User: The target is a fimbrial biogenesis chaperone from Escherichia coli, and the binder is a 64-residue minibinder.

Target sequence: MNFIKRLVLAISIMPIFAHSAIEGVTLGSTRVIYKSTDEMSVVKATNFSEKNYWLLRSWVSNYFDDQKNECFIVTPPLHRIEPNDEIQLQIKAIREEKIPDDRESLFRLNVLAIPPKTFLSTDGKEIKGHLQFAINSRIKLIYRPARIGEPYDITKKLYVHKFNDLVTIKNPTPFL

Starting binder: DLLKDVYKIAQKFKGGKIKKKVGGYDLEVSATQKGNYVDTFVIARKKDTDDQETEIFFYFKLKN

Co-folded model of the target and the binder:
Amino acid sequence: MNFIKRLVLAISIMPIFAHSAIEGVTLGSTRVIYKSTDEMSVVKATNFSEKNYWLLRSWVSNYFDDQKNECFIVTPPLHRIEPNDEIQLQIKAIREEKIPDDRESLFRLNVLAIPPKTFLSTDGKEIKGHLQFAINSRIKLIYRPARIGEPYDITKKLYVHKFNDLVTIKNPTPFL
Amino acid sequence: DLLKDVYKIAQKFKGGKIKKKVGGYDLEVSATQKGNYVDTFVIARKKDTDDQETEIFFYFKLKN
């Protein structure tokens, strides 16, 4: 059995970067915890491409309806990120009085990478015409009021109710 | 890599919504044909986590 040839084939499909298989930018965090005592939170965005640059548009949205949330701002909201470069995105809460102080609230950080031009030609076959694409990287943003203290394992406290074919899960804790 | 795989899926599936598993990701591919063009929207999530996702937006022209 030619194990070395199989191993080499498997390795040859791995890119040199270890964070993401998706083009665009890679975020340095899988979620953001914003404590009410924070002045801001920072998320690193890295462009691991050696050739492509992106226009980044960054904002916070409501988790469930995906509309722009006005309680947070991201700075800079618009940034051109060069190949092999990175930027620290700053997230600041600006309307904390509108956010509950007795439980965590769930939002989403969006970082949209817009290419300078249309391309999908890595195998020499080009897509012609009005081709346009963009890649939005999205992670959870959790607002944690100081009032509720430190998180604990909530799994044992969840209510699970089954009635006929319906299952309802209720979280009585202040944590997400 | 994943973007190339997503494009291949969208070319085969020209309308509606489909779920696929590719390279450790769960993909939801939505495509709408508008004349000779296909508008494609993909949500990619790593398996076993809901902390992050990637949205991919693109459109392409159908051949002939």
């Amino acid at each position: 059995m030619n194990f070395i040839k199989r191993l080499v084939l498997a390795i040859s499909i791995m890119p040199i970067f270890a964070h993401s298989a998706i083009e665009g930018v890679t975020l340095g965090s899988t979620r953001v915890i914003y404590k009410s005592t924070d002045e801001m939170s920072v998320v690193k965005a890295t462009n691991f491409s050696e050739k492509n640059y992106w226009l980044l548009r960054s904002w916070v949205s409501n988790y469930f309806d995906d509309q722009k949330n006005e309680c947070f701002i991201v700075t800079p909201p618009l940034h051109r990120i060069e190949p092999n470069d990175e930027i620290q995105l700053q997230i600041k809460a600006i309307r904390e009085e509108k956010i509950p102080d007795d439980r965590e609230s769930l939002f989403r950080l969006n970082v949209l990478a817009i290419p300078p031009k249309t391309f999908l030609s890595t195998d020499g076959k080009e897509i012609k015409g009005h081709l346009q694409f963009a890649i939005n990287s999205r992670i959870k943003l959790i607002y944690r009021p100081a009032r509720i203290g430190e998180p604990y394992d909530i799994t044992k406290k969840l209510y699970v109710h089954k009635f006929n074919d319906l299952v309802t899960i209720k979280n009585p804790t202040p944590f997400l | 890599d994943l973007l190339k795989d997503v494009y291949k899926i969208a070319q085969k599936f020209k309308g509606g919504k489909i779920k696929k598993k590719v390279g450790g990701y769960d993909l939801e591919v939505s495509a709408t044909q508008k004349g000779n063009y296909v508008d494609t929207f993909v949500i990619a999530r790593k398996k076993d986590t809901d902390d992050q996702e990637t949205e991919i937006f693109f459109y392409f022209k159908l051949k002939n």

Where do they meet?

Expert: The site centers on a target strand running from H130 to K140. The binder's fourth strand pairs with it through backbone hydrogen bonds. Acidic binder residues meet target R31, R108, R138 and K140, while nonpolar groups rest against target I22, L131 and F133. All structures here, and every gain, loss or lack of change, are computed rather than measured.

User: What happens in the first trial, with binder mutations D51Y and E53A?

Expert: The variant is predicted to bind far more weakly than the starting design, which is the incumbent, or best so far. Binder D51, in a loop, forms salt bridges with target R31 and K140, and E53, on the fourth strand, with target R108 and R138. The variant cannot be placed reliably. Removing acids from this basic patch probably hurts, though neither mutation is isolated.

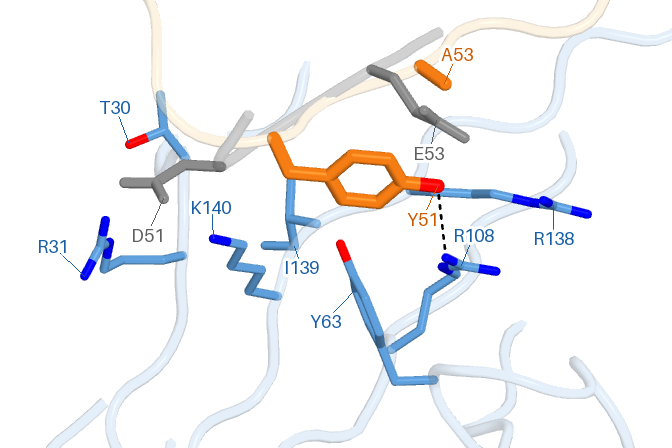
D51Y and E53A near target R31, R108, R138 and K140, with old side chains gray, new ones orange and target residues blue. In every panel, a dashed line is a polar contact in that particular model; the discussion ignores those that don't recur across predictions.

User: What about E53Q with E55S?

Expert: This pair is computed to be strongly unfavorable. Both binder glutamates pair with target R138, and E55 also hydrogen-bonds to target N136. The replacements are polar but uncharged, and no dependable complex emerges, so polarity alone seems insufficient across these two positions.

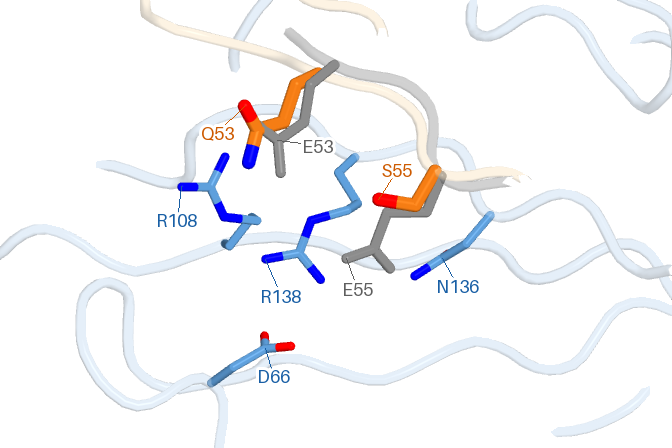
E53Q and E55S laid onto the earlier pose, near target D66, R108, N136 and R138.

User: How does I56L fare?

Expert: It is expected to reduce affinity. Binder I56, on the fourth strand, only grazes target A134 and I135, and the variant's placement is uncertain. Those contacts explain little, but beta-branched isoleucine may support a strand better than leucine does.

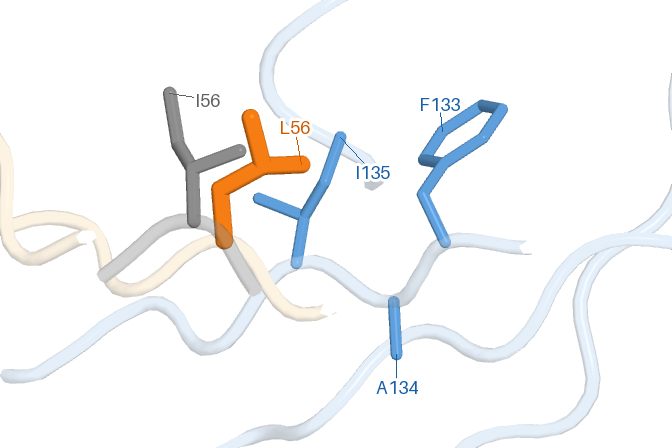
I56L beside target F133, A134 and I135.

User: And E55D together with F58K?

Expert: The combination is inferior by the score. Binder E55 reaches target N136 and R138, and F58 lies against target F133. The variant docks differently, with neither new residue holding a consistent contact. Shortening the acid, putting a charge in place of an aromatic ring, or both could be responsible.

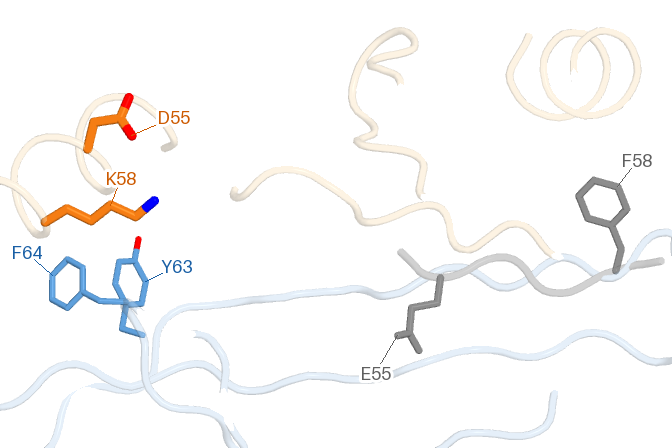
E55D and F58K near target Y63 and F64, with the old binder laid onto the new pose.

User: What do L3A and E55R do?

Expert: Together they are predicted to weaken binding. Trimming L3, in the binder's first helix, removes its contact with target F133. Binder R55 gains a salt bridge with target D66 but brings a positive charge close to target R138. The binder also shifts, and its L2, Y25 and T54 leave target I22. Both repulsion and lost packing are plausible costs.

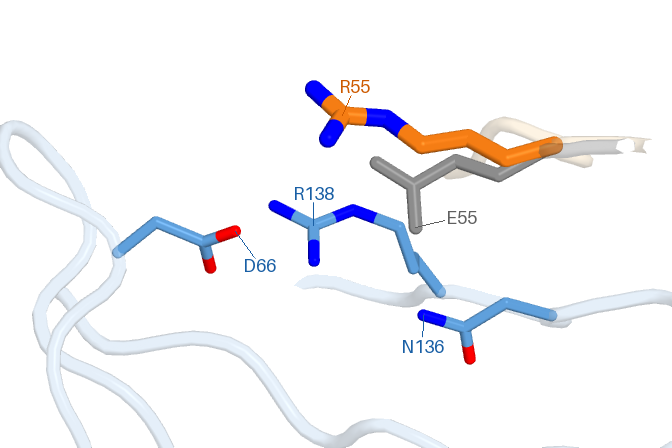
E55R near target D66, N136 and R138, with the old binder laid onto the new pose.

User: How does Y25W compare with the incumbent?

Expert: It is computed to be unfavorable. Y25, on the binder's second strand, rests on target I22, whereas tryptophan finds no lasting partner in the shifted complex. The larger ring may fit that space poorly.

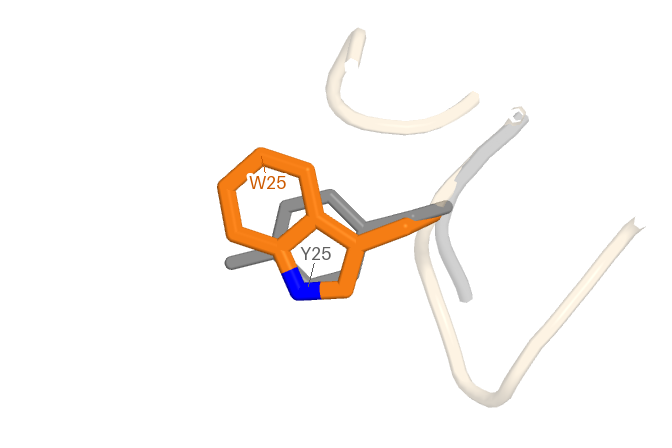
Y25W with the old binder laid onto the new pose and no target residue close enough to draw.

User: And the same substitution elsewhere, Y37W?

Expert: Predicted affinity is about the same, so the incumbent stays. The pose moves, but neither ring at this position on the binder's third strand steadily engages the target, which may explain the tolerance.

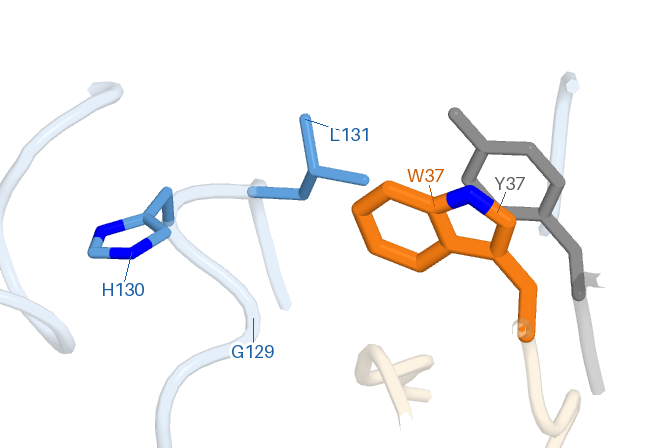
Y37W near target G129, H130 and L131.

User: What does E55A do by itself?

Expert: It is expected to reduce affinity sharply, and the binder has no trustworthy placement. Alanine cannot reproduce glutamate's side-chain hydrogen bonding at target N136 or its packing and salt bridge with target R138. The side chain appears important, though this trial cannot say which feature matters.

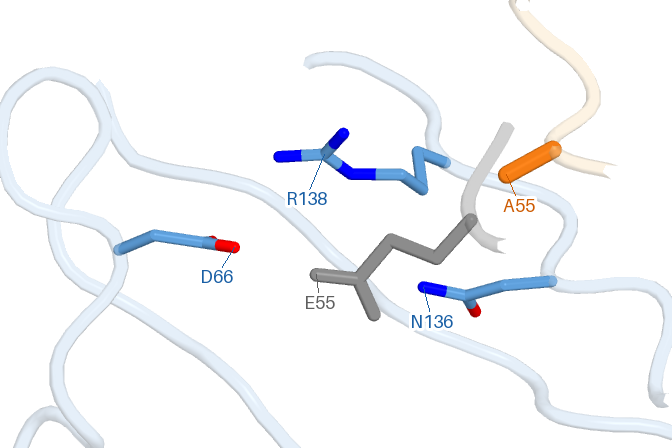
E55A near target D66, N136 and R138.

User: What comes of T54R?

Expert: It is roughly level by the score and is not kept. On the binder's fourth strand, threonine touches target I22; arginine instead lies along target I135 and hydrogen-bonds to the backbone of target E23 and V25. As the pose shifts, binder D51 loses its backbone bond to target K140, perhaps offsetting the gains.

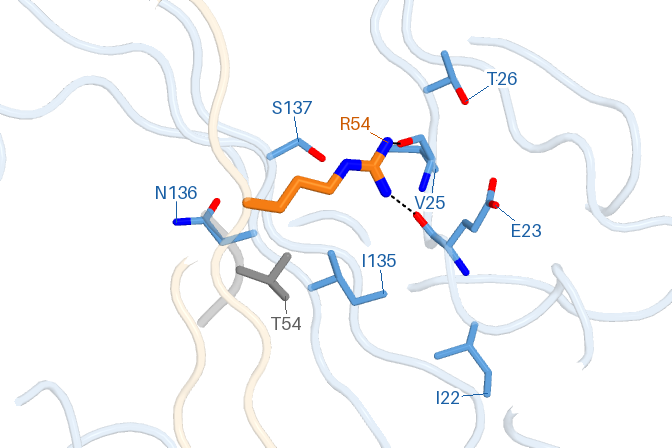
T54R among target I22, E23, V25 and I135.

User: What about L2N with F58M?

Expert: The pair is computed to be neutral, leaving the incumbent in place. Binder position 2, in the first helix, loses target I22, and M58 only brushes target F133, where phenylalanine packs. In the shifted pose, binder Y25 and T54 also leave I22, while binder Q52 and F60 pick up target T30 and L131, respectively. Packing seems to be redistributed without net benefit.

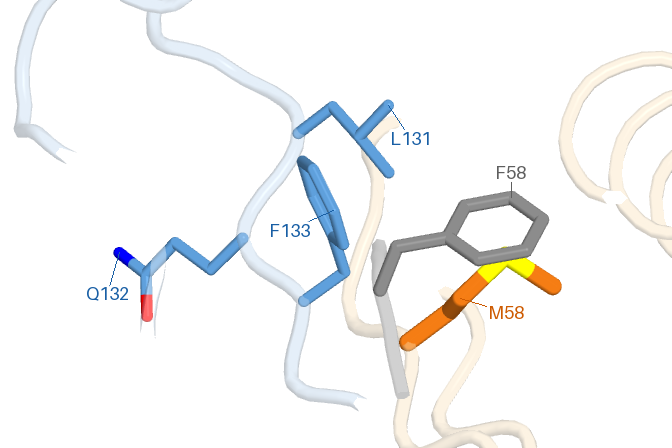
F58M beside target L131, Q132 and F133.

User: And L2W?

Expert: This variant is predicted to bind much more weakly. Binder L2 sits against target I22, and with tryptophan no convincing arrangement is found. Since asparagine is tolerated here alongside F58M, excess bulk is a likelier cause than the loss of leucine.

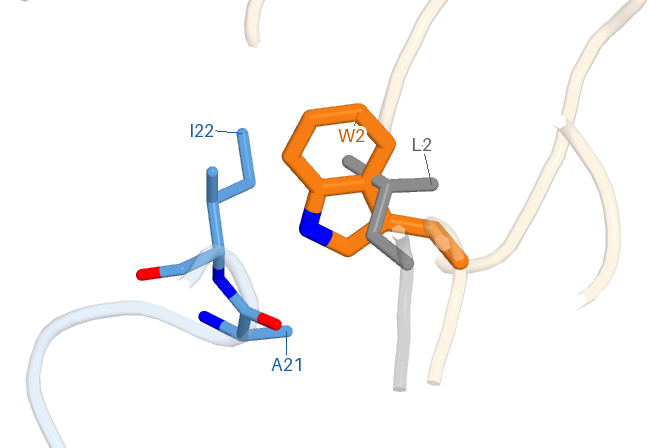
L2W laid onto the earlier pose, near target A21 and I22.

User: How does K4R do?

Expert: It is expected to leave affinity essentially unchanged and is not adopted. K4, in the binder's first helix, forms a salt bridge with target D123. After a shift in pose, arginine merely skims target P15, suggesting that the bridge is dispensable.

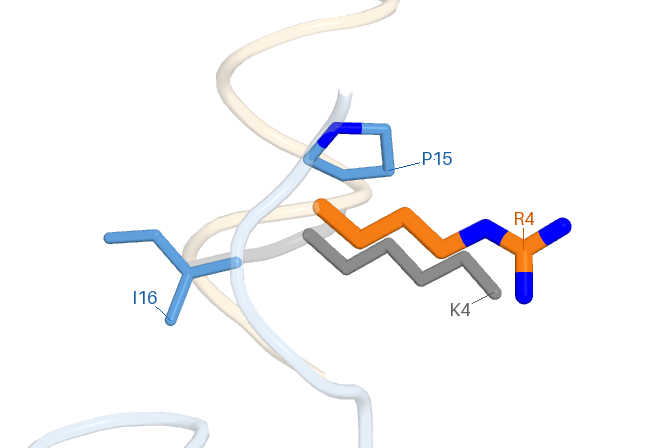
K4R near target P15 and I16, with the old binder laid onto the new pose.

User: What is the outcome of E55N?

Expert: By the score it about ties the incumbent, which stays. Binder N55 keeps the backbone bond to target N136, giving up the salt bridge with target R138 but also the like-charge encounter with target D66. These changes may cancel. Set beside alanine, this suggests that the position needs a polar side chain but not necessarily a charge.

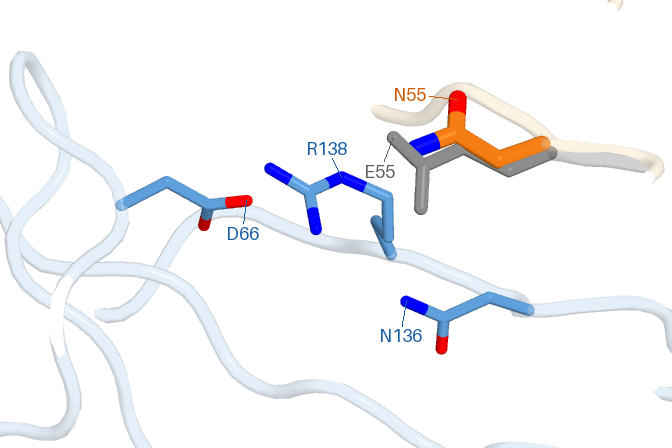
E55N near target D66, N136 and R138.

User: What about Q52V with E55Q?

Expert: This design is predicted to bind more tightly and becomes the incumbent. On the binder's fourth strand, V52 retains packing with target I139 and adds target T30. Binder Q55 preserves the hydrogen bonds to target N136 and still lies against target R138, without the salt bridge. Glutamine plausibly offers glutamate's reach without repelling target D66, though this trial cannot divide the credit. The pose shifts, and binder D51 loses its backbone bond to target K140.

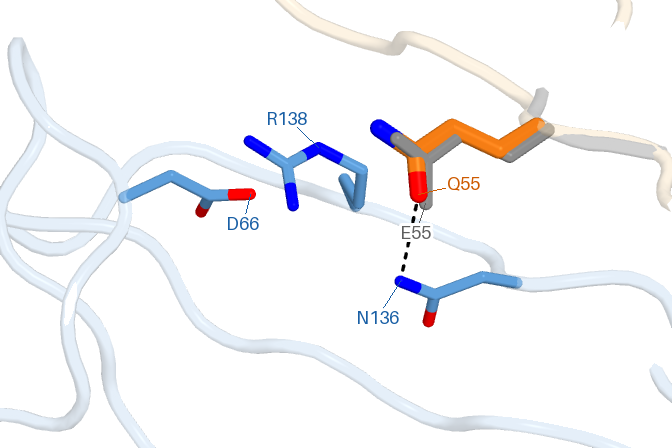
E55Q near target D66, N136 and R138, with the old binder laid onto the new pose.

User: On that background, what does D1N do?

Expert: It is computed to be favorable and is carried forward. Aspartate at the binder's amino terminus has no stable partner, while asparagine hydrogen-bonds to target E23. A neutral amide probably suits that acidic neighbor better than another acid does.

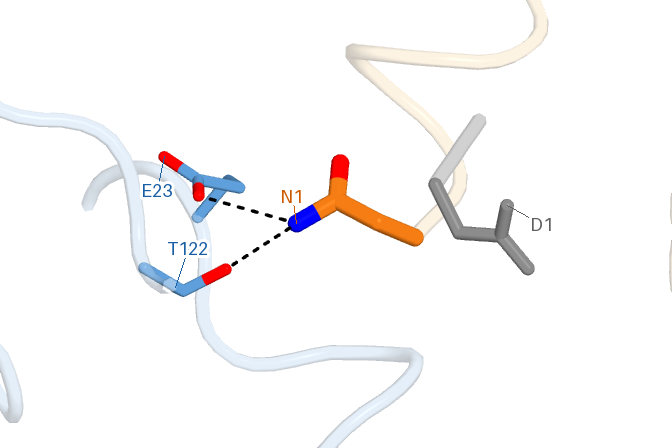
D1N near target E23 and T122, with the old binder laid onto the new pose.

User: And E53D?

Expert: It is inferior by the score. In the incumbent, binder E53 makes a backbone bond and a salt bridge with target R138. Aspartate keeps both and adds a bridge to target R108, and binder D51 regains its backbone bond to target K140. However, binder F58 comes away from target L131. The shorter acid may secure polar contacts at the expense of packing, but the contacts do not settle it.

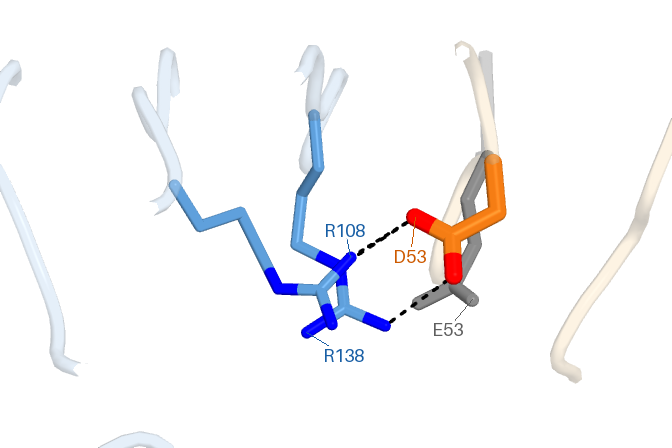
E53D beside target R108 and R138.

User: How does L62H fare?

Expert: It is expected to enhance affinity and joins the incumbent. Leucine, late in the binder's fourth strand, has no persistent contact, and histidine only just reaches target K128, which explains little. Elsewhere, binder D51 recovers its backbone bond to target K140, and E53 its bridge to target R108. Binder N1, L3 and Y7 lose contacts with target E23, F133 and L131, respectively. The benefit may be indirect.

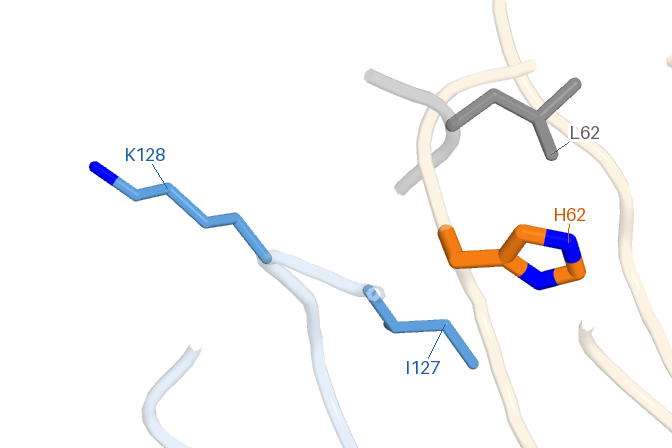
L62H near target I127 and K128, with the old binder laid onto the new pose.

User: What happens with the reversion V52Q?

Expert: Predicted binding hardly changes, and valine stays. Either side chain rests on target T30 and I139, and the reversion adds packing between binder D51 and target R31. This points to E55Q as the likelier source of the earlier joint gain, although the background now differs.

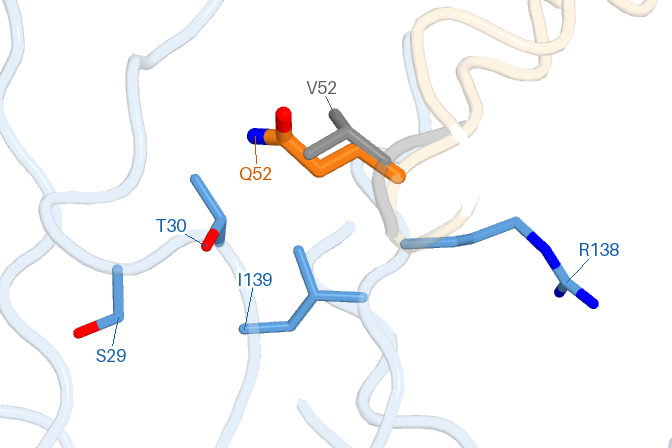
V52Q near target T30 and I139, with the old binder laid onto the new pose.

User: And Y59K?

Expert: The mutation is computed to be unfavorable. On the binder's fourth strand, lysine keeps tyrosine's backbone bond and packing with target Q132. Binder F57 trades target L112 for A134, binder Y7 gains target L131, and binder D51 loses its backbone bond to target K140. The aromatic residue may hold the strand in place better than flexible lysine.

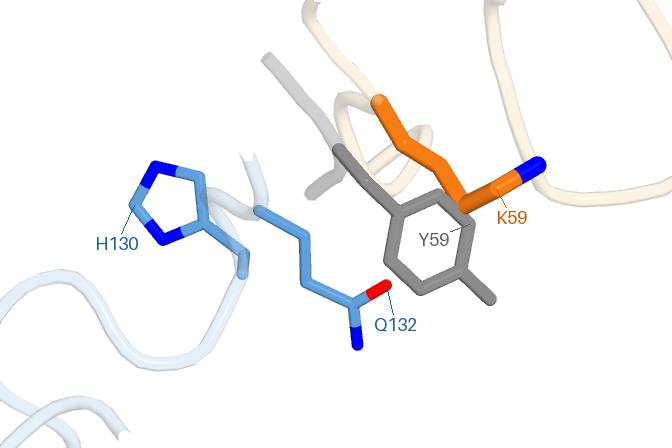
Y59K beside target H130 and Q132.

User: Which design is best overall?

Expert: The one carrying D1N, Q52V, E55Q and L62H, which is predicted to bind far more tightly than the start and has a confidently modelled interface.

Its sequence: NLLKDVYKIAQKFKGGKIKKKVGGYDLEVSATQKGNYVDTFVIARKKDTDDVETQIFFYFKHKN

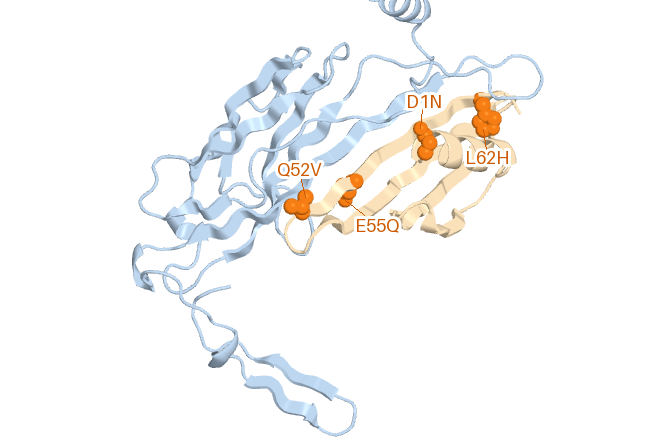
The final complex, with the target pale blue, the binder pale orange and side chains that differ from the start as orange spheres.

User: What does this target want from a binder?

Expert: The predictions favor an extended backbone pairing, with binder positions 51, 53, 55, 57, 59 and 61 bonded to target K140, R138, N136, A134, Q132 and H130. At the basic end, they favor keeping the acids D50, D51 and E53, with glutamate preferred to aspartate at 53. Binder position 55, between target D66 and R138, appears best served by a long, neutral hydrogen-bonding side chain such as glutamine.

Nonpolar packing completes the modelled interface: binder I56 on target I135, F57 on L112, F58 on I22 and F133, F60 on L131, and L3 on I22 and L131. Binder position 52 accepts valine or glutamine, while asparagine at 1 and histidine at 62 are favored for less certain reasons.

The predictions argue against removing the binder's acids at 51 and 53 together, and against alanine at 55, leucine at 56, lysine at 59, or tryptophan at 2 or 25.